# Fitting a nanobody to a Desulfitobacterium toxin-antitoxin protein

How can a binder cover nonpolar side chains while accommodating the charged and polar groups beside them? That is the problem at this site, where methionine, leucine and isoleucine lie among acidic, basic and hydrogen-bonding residues. The target is the cytotoxic translational repressor of a toxin-antitoxin stability system from Desulfitobacterium, and the binder is a 115-residue nanobody.

Target sequence: MNEFQKEGECVYLVLMTKTADRELNKLPSDIRHKIESSILGLKTWQGNIIKLSGTKNEYRLREGKYRVLFILENGTLYIAGIDDRKDVYRKRG

Starting nanobody: QVQLQESGGGLVQAGGSLRLSCAVSGIPVNRLLVYWYRQAPGKQRELVAIILPDGSTKYADSAKGRFTISRDNTKNTVYLQMDNLKPEDTAVYYCNAHTLYAEYWGQGTQVTVSS

Structure prediction before any mutation:
Amino acid sequence: MNEFQKEGECVYLVLMTKTADRELNKLPSDIRHKIESSILGLKTWQGNIIKLSGTKNEYRLREGKYRVLFILENGTLYIAGIDDRKDVYRKRG
Amino acid sequence: QVQLQESGGGLVQAGGSLRLSCAVSGIPVNRLLVYWYRQAPGKQRELVAIILPDGSTKYADSAKGRFTISRDNTKNTVYLQMDNLKPEDTAVYYCNAHTLYAEYWGQGTQVTVSS
């Protein structure tokens, strides 16, 4: 449970890593804006969110063919990377 | 540069209505996550309503059924329609907007609901 949750509120802090920021900025602008909007939705836990099995706090957010990997820690979502969903598999942890 | 300006506050009798506006300059409003917050004297700031870039909305329990957040992309403005106002709704109302990289606040607009 997110410790920043209050009655009737679900608000998370979202932080972009340098790696995720660079990956995002390589994308064409229309795709980049779509992914940015989807990542913003995570501030309220909105989106196609999947928790990665076998991990403590790793998640994926799907946007079209893309996957946004993020880590939840103490009410903060750290955006770790953006992958093409083709050939997505769990990395050995 | 991104700026937010609230307007539409004022004095209203209990049971009345107000529409607050948050005019946005410097970025298309549909690229923002926009919150309405309010803060009454001596109380913590509280979230009232949220509009996401895709247009979906969320409400605090105190606002459900009485308040409506909306957006007009051609006027680049977010609204908070407040109906059936109660004295406990008296507060300064703030719009707060987020990109992935920055957070912006307006100066606030006072809403006073008399009994």

All structures and changes in binding here come from computation, not experiment. Residues are numbered sequentially along each chain, without an antibody numbering scheme, and mutations are always in the binder.

At the start, all three of the nanobody's binding loops, CDR1, CDR2 and CDR3, meet the target. Each design is made from the running best and compared with it.

## 1. Lys58 to Thr and Leu100 to Met

What happens to binding with Lys58 to Thr and Leu100 to Met? It likely drops sharply. Originally, Lys58 in CDR2 rests against target Thr44 and Gln46, while Leu100 in CDR3 sits among target Met16, Glu36, Ile39 and Leu40. The variant cannot be placed reliably, so its contacts are unknown, and neither mutation can be blamed alone.

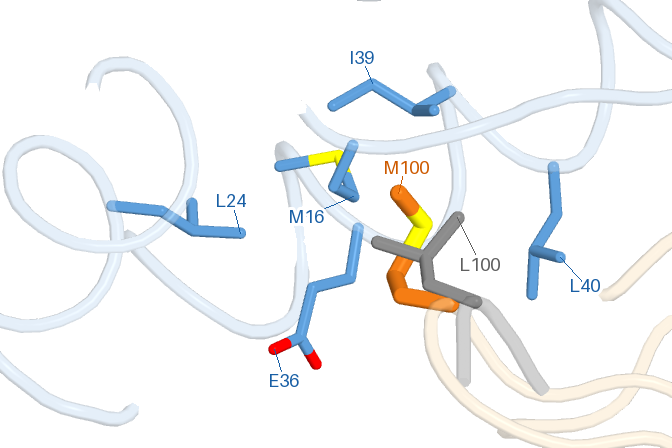
Leu100 to Met, with the old side chain gray, the new one orange, and target residues including Met16, Ile39 and Leu40 blue. Throughout, dashed lines are the polar contacts of just the one model drawn; the text counts only contacts that most of the models share.

## 2. Pro53 to Gln and Tyr101 to Thr

Do Pro53 to Gln and Tyr101 to Thr damage binding? They do; predicted binding suffers badly. Pro53 in CDR2 lies against target Ser37 and Leu40, and Tyr101 in CDR3 contacts target Met16 and hydrogen-bonds to target Asp21. The variant has no dependable pose. Losing proline's rigidity, tyrosine's reach or both could be responsible.

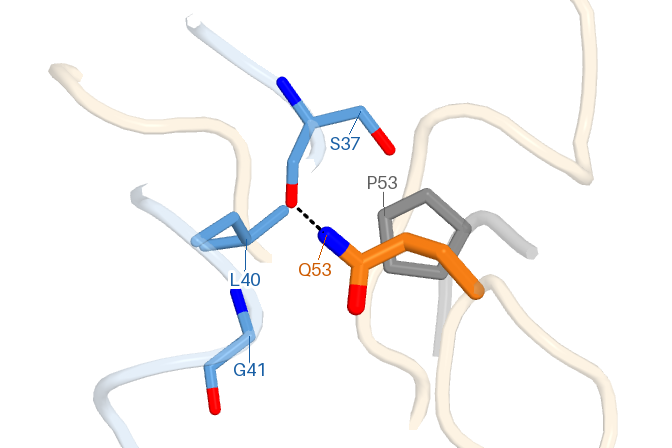
Pro53 to Gln beside target Ser37, Leu40 and Gly41.

## 3. Thr99 to Leu

Can the Thr99 to Leu variant out-bind the running best? No, it is predicted to fall short. Thr99 in CDR3 only grazes target Leu40, yet with leucine the binder's placement becomes uncertain. Threonine may matter more for the loop's shape than for direct contact.

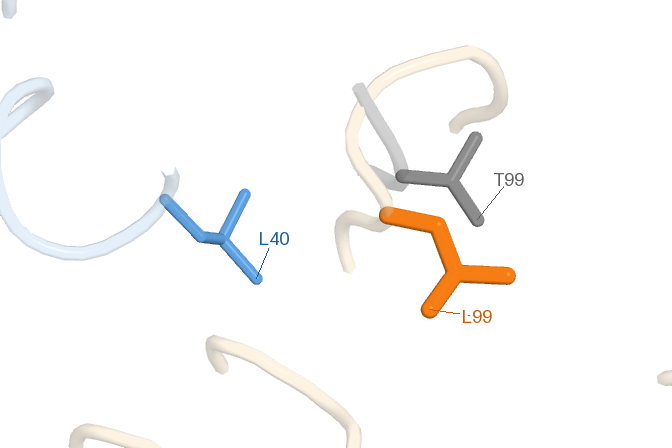
Thr99 to Leu near target Leu40.

## 4. Ile50 to Val

What happens to binding in the Ile50 to Val variant? It likely stays put. Ile50 in CDR2 brushes target Thr44, and valine, though one carbon smaller, settles against it more fully. That contact brings no clear advantage, so isoleucine stays.

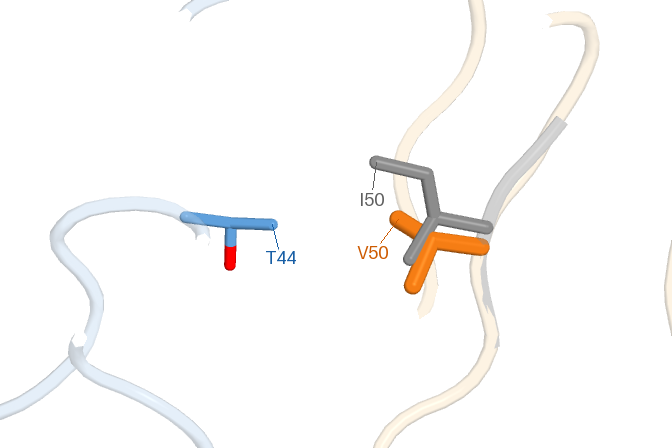
Ile50 to Val next to target Thr44.

## 5. Thr99 to Ile

Does Thr99 to Ile damage binding? It does; modelled binding weakens. Isoleucine skims target Leu40 as threonine does, but the binder shifts and its Ser56 loses a hydrogen bond to target Gln46. Since both leucine and isoleucine do worse, this position may need threonine's small size or its hydroxyl.

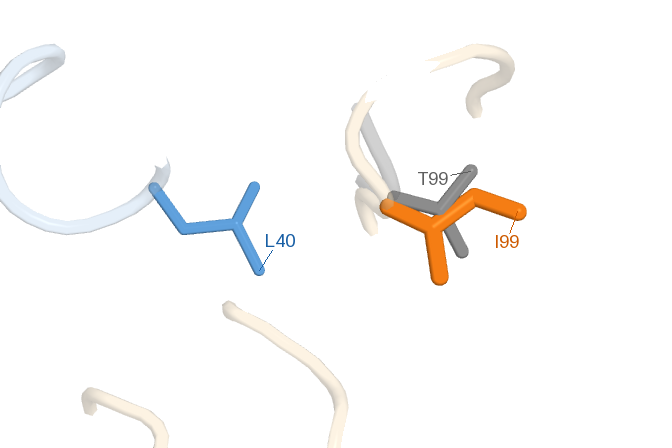
Thr99 to Ile near target Leu40.

## 6. Leu100 to Arg

Can the Leu100 to Arg variant out-bind the running best? No, the prediction puts it far behind. Leucine contacts target Met16, Glu36, Ile39 and Leu40, whereas the arginine variant finds no trustworthy pose. Arginine could in principle pair with the glutamate, but the other three residues are nonpolar and probably suit a long, charged side chain poorly.

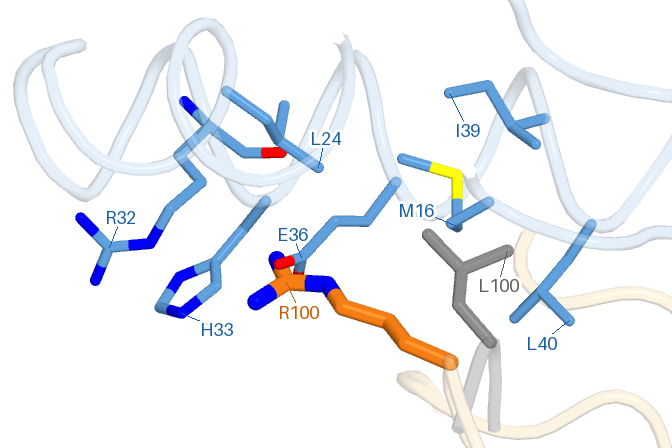
Leu100 to Arg, with the variant laid onto the earlier pose, near target Met16, Glu36, Ile39 and Leu40.

## 7. Leu100 to Tyr

What happens to binding with Leu100 to Tyr? It likely falls steeply. Leucine's fit against the target patch around Met16 and Ile39 gives way to an uncertain placement. A rigid ring tipped with a hydroxyl may be too bulky here. The starting nanobody remains the running best.

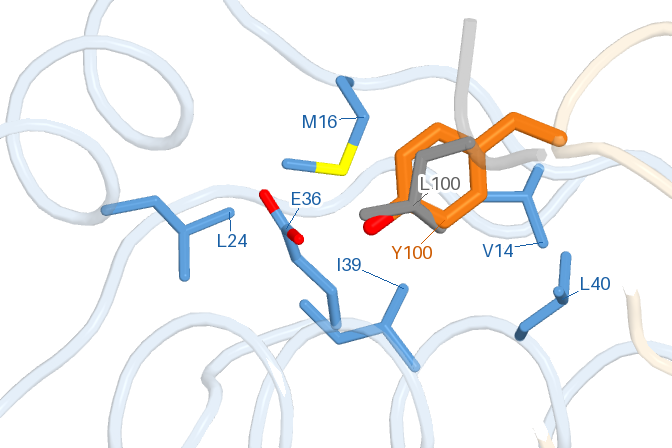
Leu100 to Tyr among target Val14, Met16, Ile39 and Leu40.

## 8. Tyr35 to Ala

Does Tyr35 to Ala damage binding? It doesn't; predicted binding improves, and this design becomes the running best. Tyr35 in CDR1 leans on target Val11, while alanine makes no lasting target contact. Elsewhere, binder Leu52 gains contact with target Gly41. Removing the large ring may let the neighbouring CDR2 seat more comfortably.

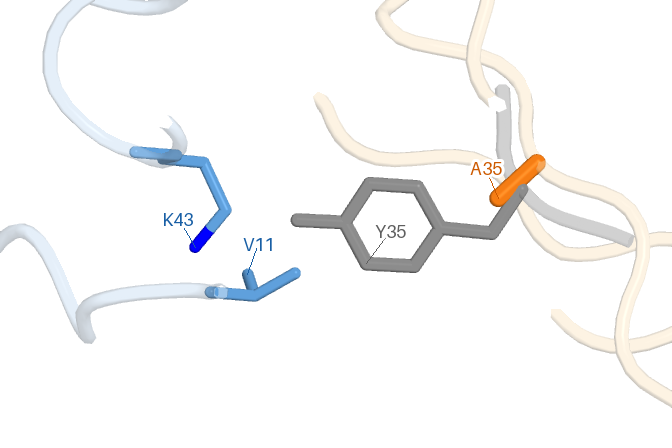
Tyr35 to Ala near target Val11 and Lys43.

## 9. Tyr101 to His

Can the Tyr101 to His variant out-bind the running best? No, the two are predicted to tie. Like tyrosine, histidine lies against target Met16 and Asp21 and hydrogen-bonds to the aspartate. Both offer a flat ring with a hydrogen-bond donor, which may be what this spot needs. Tyrosine is retained.

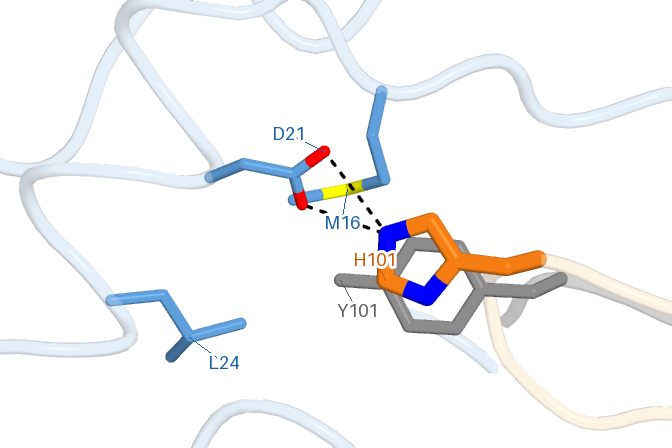
Tyr101 to His beside target Met16, Asp21 and Leu24.

## 10. Leu100 to Val

What happens to binding with Leu100 to Val? It likely goes up, and Val100 joins Ala35 in the running best. Valine keeps leucine's contacts with target Met16, Glu36, Ile39 and Leu40, although binder framework residue Leu47 loses touch with target Glu9. The contacts alone do not explain the gain. Valine branches at the beta carbon, next to the backbone, which may steady the loop or fit the patch more neatly.

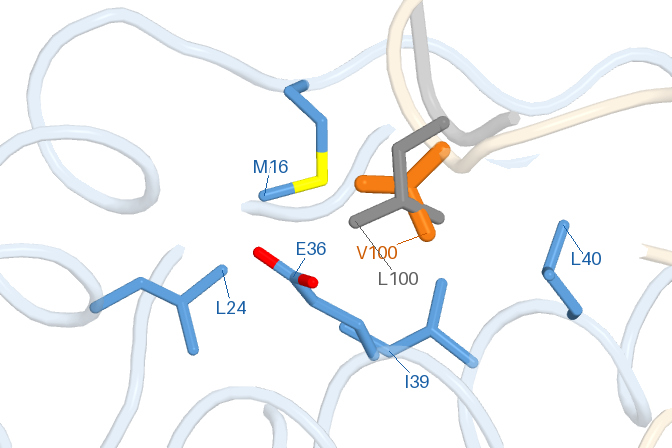
Leu100 to Val among target Met16, Glu36, Ile39 and Leu40.

## 11. Leu52 to His and Tyr59 to Val

Do Leu52 to His and Tyr59 to Val damage binding? They don't; computed binding improves, and both CDR2 mutations are carried forward. Leu52 lies against target Gly41 and Gln46. Histidine keeps the glutamine contact and trades the glycine for target Thr44, to which it hydrogen-bonds. Tyr59 has no persistent contact, and valine just reaches target Glu9. The new hydrogen bond is a plausible contributor, but the two mutations' effects cannot be separated.

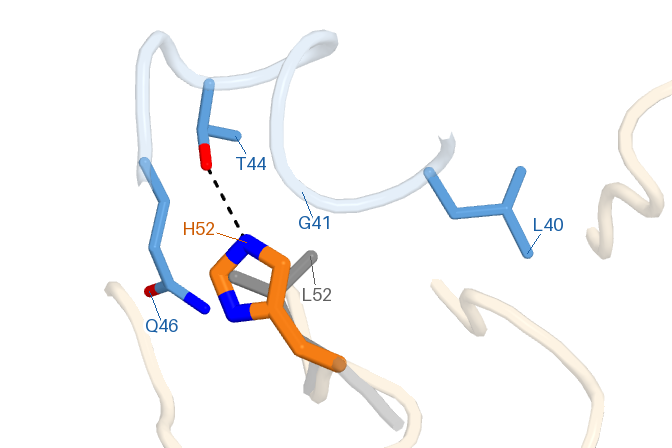
Leu52 to His near target Gly41, Thr44 and Gln46.

## 12. Val100 to His

Can the Val100 to His variant out-bind the running best? No, it is expected to fall far short. Valine nestles against target Met16, Glu36, Ile39 and Leu40, but with histidine no convincing arrangement emerges. A polar ring probably matches this largely nonpolar surface poorly in both shape and chemistry.

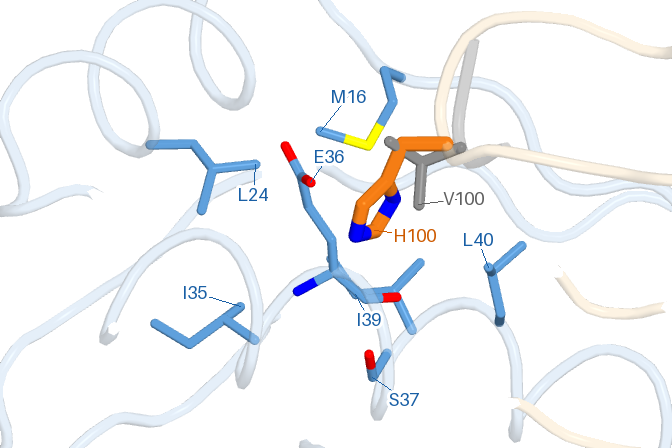
Val100 to His, with the variant laid onto the earlier pose, near target Met16, Glu36, Ile39 and Leu40.

## 13. Val59 to Phe

What happens to binding with Val59 to Phe? It likely holds level, so valine stays. Valine grazes target Glu9, and phenylalanine lightly touches both that residue and target Phe4. Binder Leu47 also comes to rest on target Phe4. These extra contacts, apparently peripheral, seem to add little.

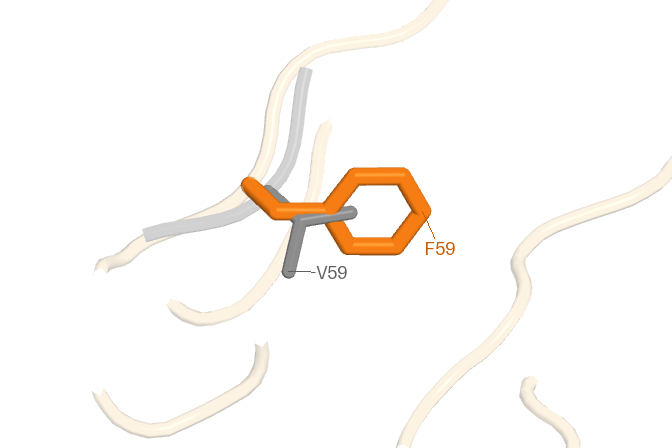
Val59 to Phe, with no target residue close enough to be drawn.

## 14. Arg31 to Ser and Val100 to Leu

Do Arg31 to Ser and Val100 to Leu damage binding? They do; predicted binding suffers severely. Arg31 in CDR1 lies against target His33, whereas serine merely brushes target Leu40. Leucine at 100 keeps valine's partners, but binder Leu33 loses its contact with target Leu40. Design 10 already favors valine over leucine, so both mutations may contribute, in unknown proportions.

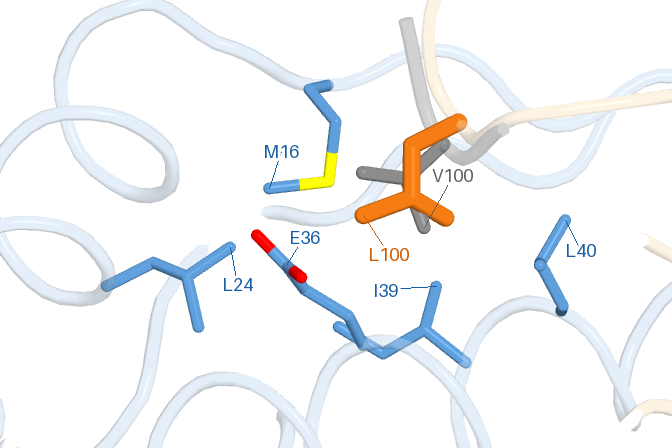
Val100 to Leu among target Met16, Glu36, Ile39 and Leu40.

## 15. Val100 to Trp

Can the Val100 to Trp variant out-bind the running best? No, its modelled binding is far weaker. Tryptophan touches the same target residues as valine and adds a backbone-to-backbone hydrogen bond with target Met16, but the binder adopts a different pose. The double ring probably cannot fit the earlier arrangement, and the added bond does not appear to compensate.

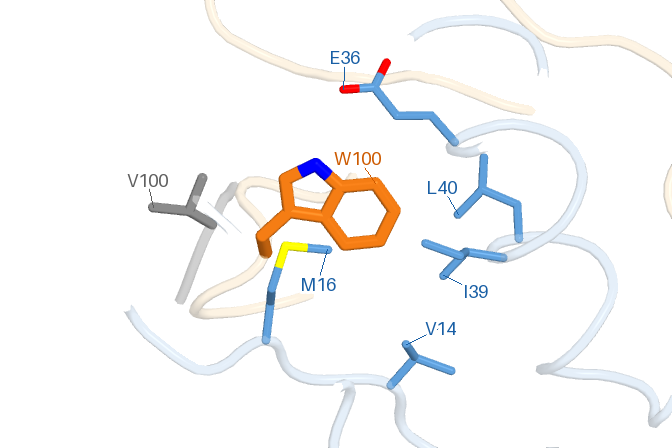
Val100 to Trp, with the old binder laid onto the new pose, near target Val14, Met16, Ile39 and Leu40.

## 16. Arg31 to Lys

What happens to binding with Arg31 to Lys? It likely goes down. Both side chains are positive and both lie against target His33, so the contacts leave the loss unexplained. Arginine's flat guanidinium group may sit against the histidine ring better than lysine's amine can.

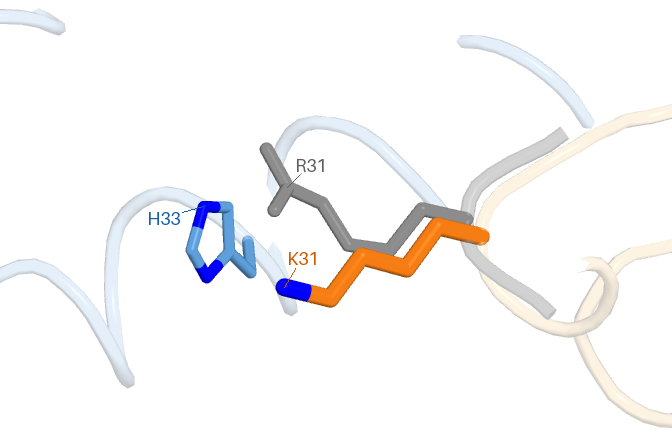
Arg31 to Lys beside target His33.

## 17. His98 to Trp

Does His98 to Trp damage binding? It doesn't; predicted binding is stable. His98 in CDR3 rests on target Lys43, and tryptophan keeps that contact while extending to target Leu13. There seems to be room for a larger ring but little reward, so histidine remains.

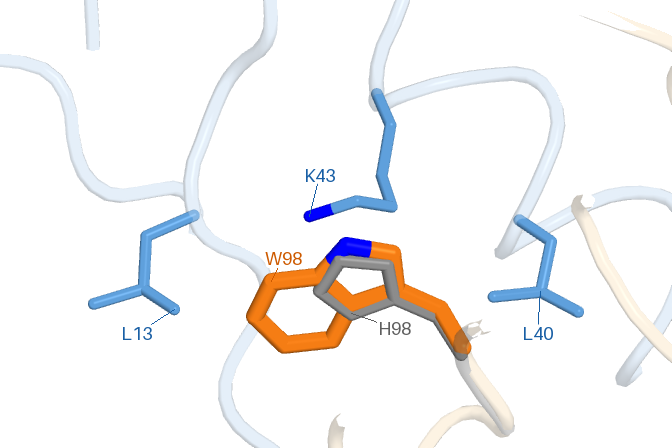
His98 to Trp near target Leu13, Leu40 and Lys43.

## 18. Ser56 to Thr

Can the Ser56 to Thr variant out-bind the running best? No, the computed result is a tie, and serine is kept. Either residue at this CDR2 position hydrogen-bonds to target Gln46. Both are small and carry a hydroxyl, and threonine's extra methyl appears to make little difference.

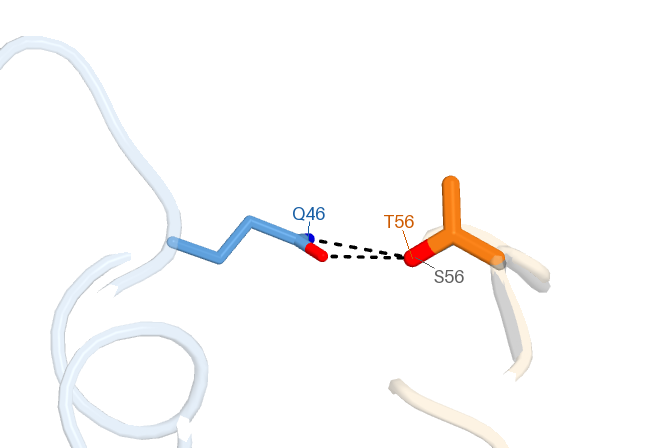
Ser56 to Thr beside target Gln46.

## 19. Val100 to Ile

What happens to binding with Val100 to Ile? It likely stays about the same, so valine remains. Isoleucine preserves the contacts with target Met16, Glu36, Ile39 and Leu40. It has leucine's size but valine's beta branching, which suggests that valine's advantage over leucine comes from shape more than size.

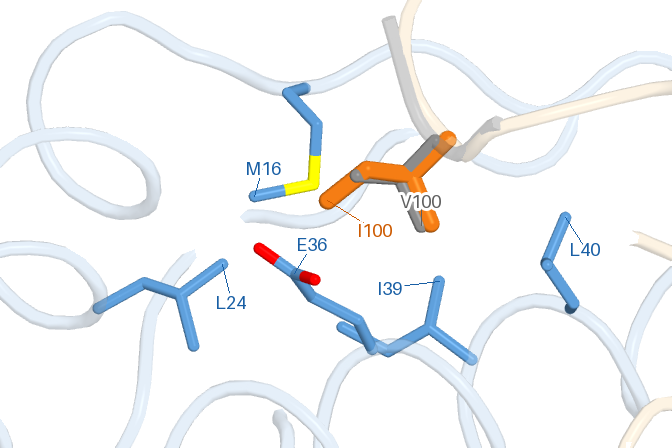
Val100 to Ile among target Met16, Glu36, Ile39 and Leu40.

## The overall best design

Design 11 is the overall best, carrying Tyr35 to Ala, Leu52 to His, Tyr59 to Val and Leu100 to Val. It is predicted to bind far better than the starting nanobody, and its interface is modelled with confidence.

Final sequence: QVQLQESGGGLVQAGGSLRLSCAVSGIPVNRLLVAWYRQAPGKQRELVAIIHPDGSTKVADSAKGRFTISRDNTKNTVYLQMDNLKPEDTAVYYCNAHTVYAEYWGQGTQVTVSS

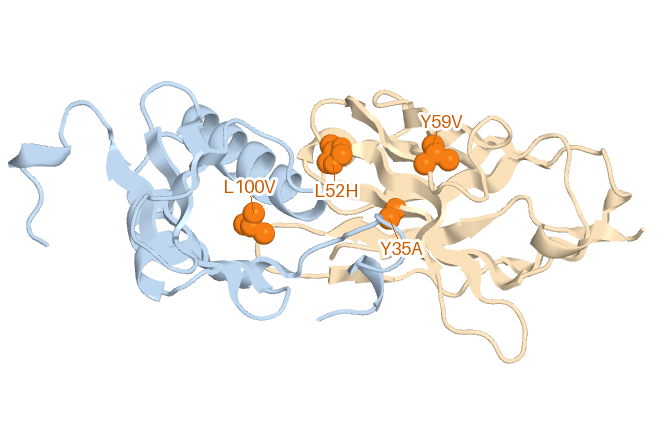
The whole final complex, with the target pale blue, the binder pale orange and the side chains that differ from the start as orange spheres.

## What this target wants from a binder

The predictions favor a beta-branched, nonpolar side chain, valine or isoleucine, at binder position 100, facing target Met16, Glu36, Ile39 and Leu40. Beside it, position 101 does equally well with tyrosine or histidine, rings that hydrogen-bond to target Asp21. Position 98 accepts histidine or tryptophan against target Lys43.

Around target Thr44 and Gln46, the favored design is polar. Binder His52, introduced together with Val59, hydrogen-bonds to the threonine, which binder Lys58 also touches. Binder Asp54 and Ser56 bond to the glutamine, with threonine an equal option at 56. Binder Pro53 and Leu33 cover target Leu40 nearby. In CDR1, the predictions prefer arginine at 31 against target His33, and alanine over tyrosine at 35. Binder framework residue Asp61 makes a backbone hydrogen bond to target Glu9 but also brings like charges together, a possible cost that these designs leave untested.

The predictions argue against arginine or aromatic rings at binder position 100, leucine or isoleucine in place of Thr99, and lysine in place of Arg31. They also give no reason to add bulk simply to touch more of the target: larger rings at 59 and 98 gain contacts without improving predicted binding.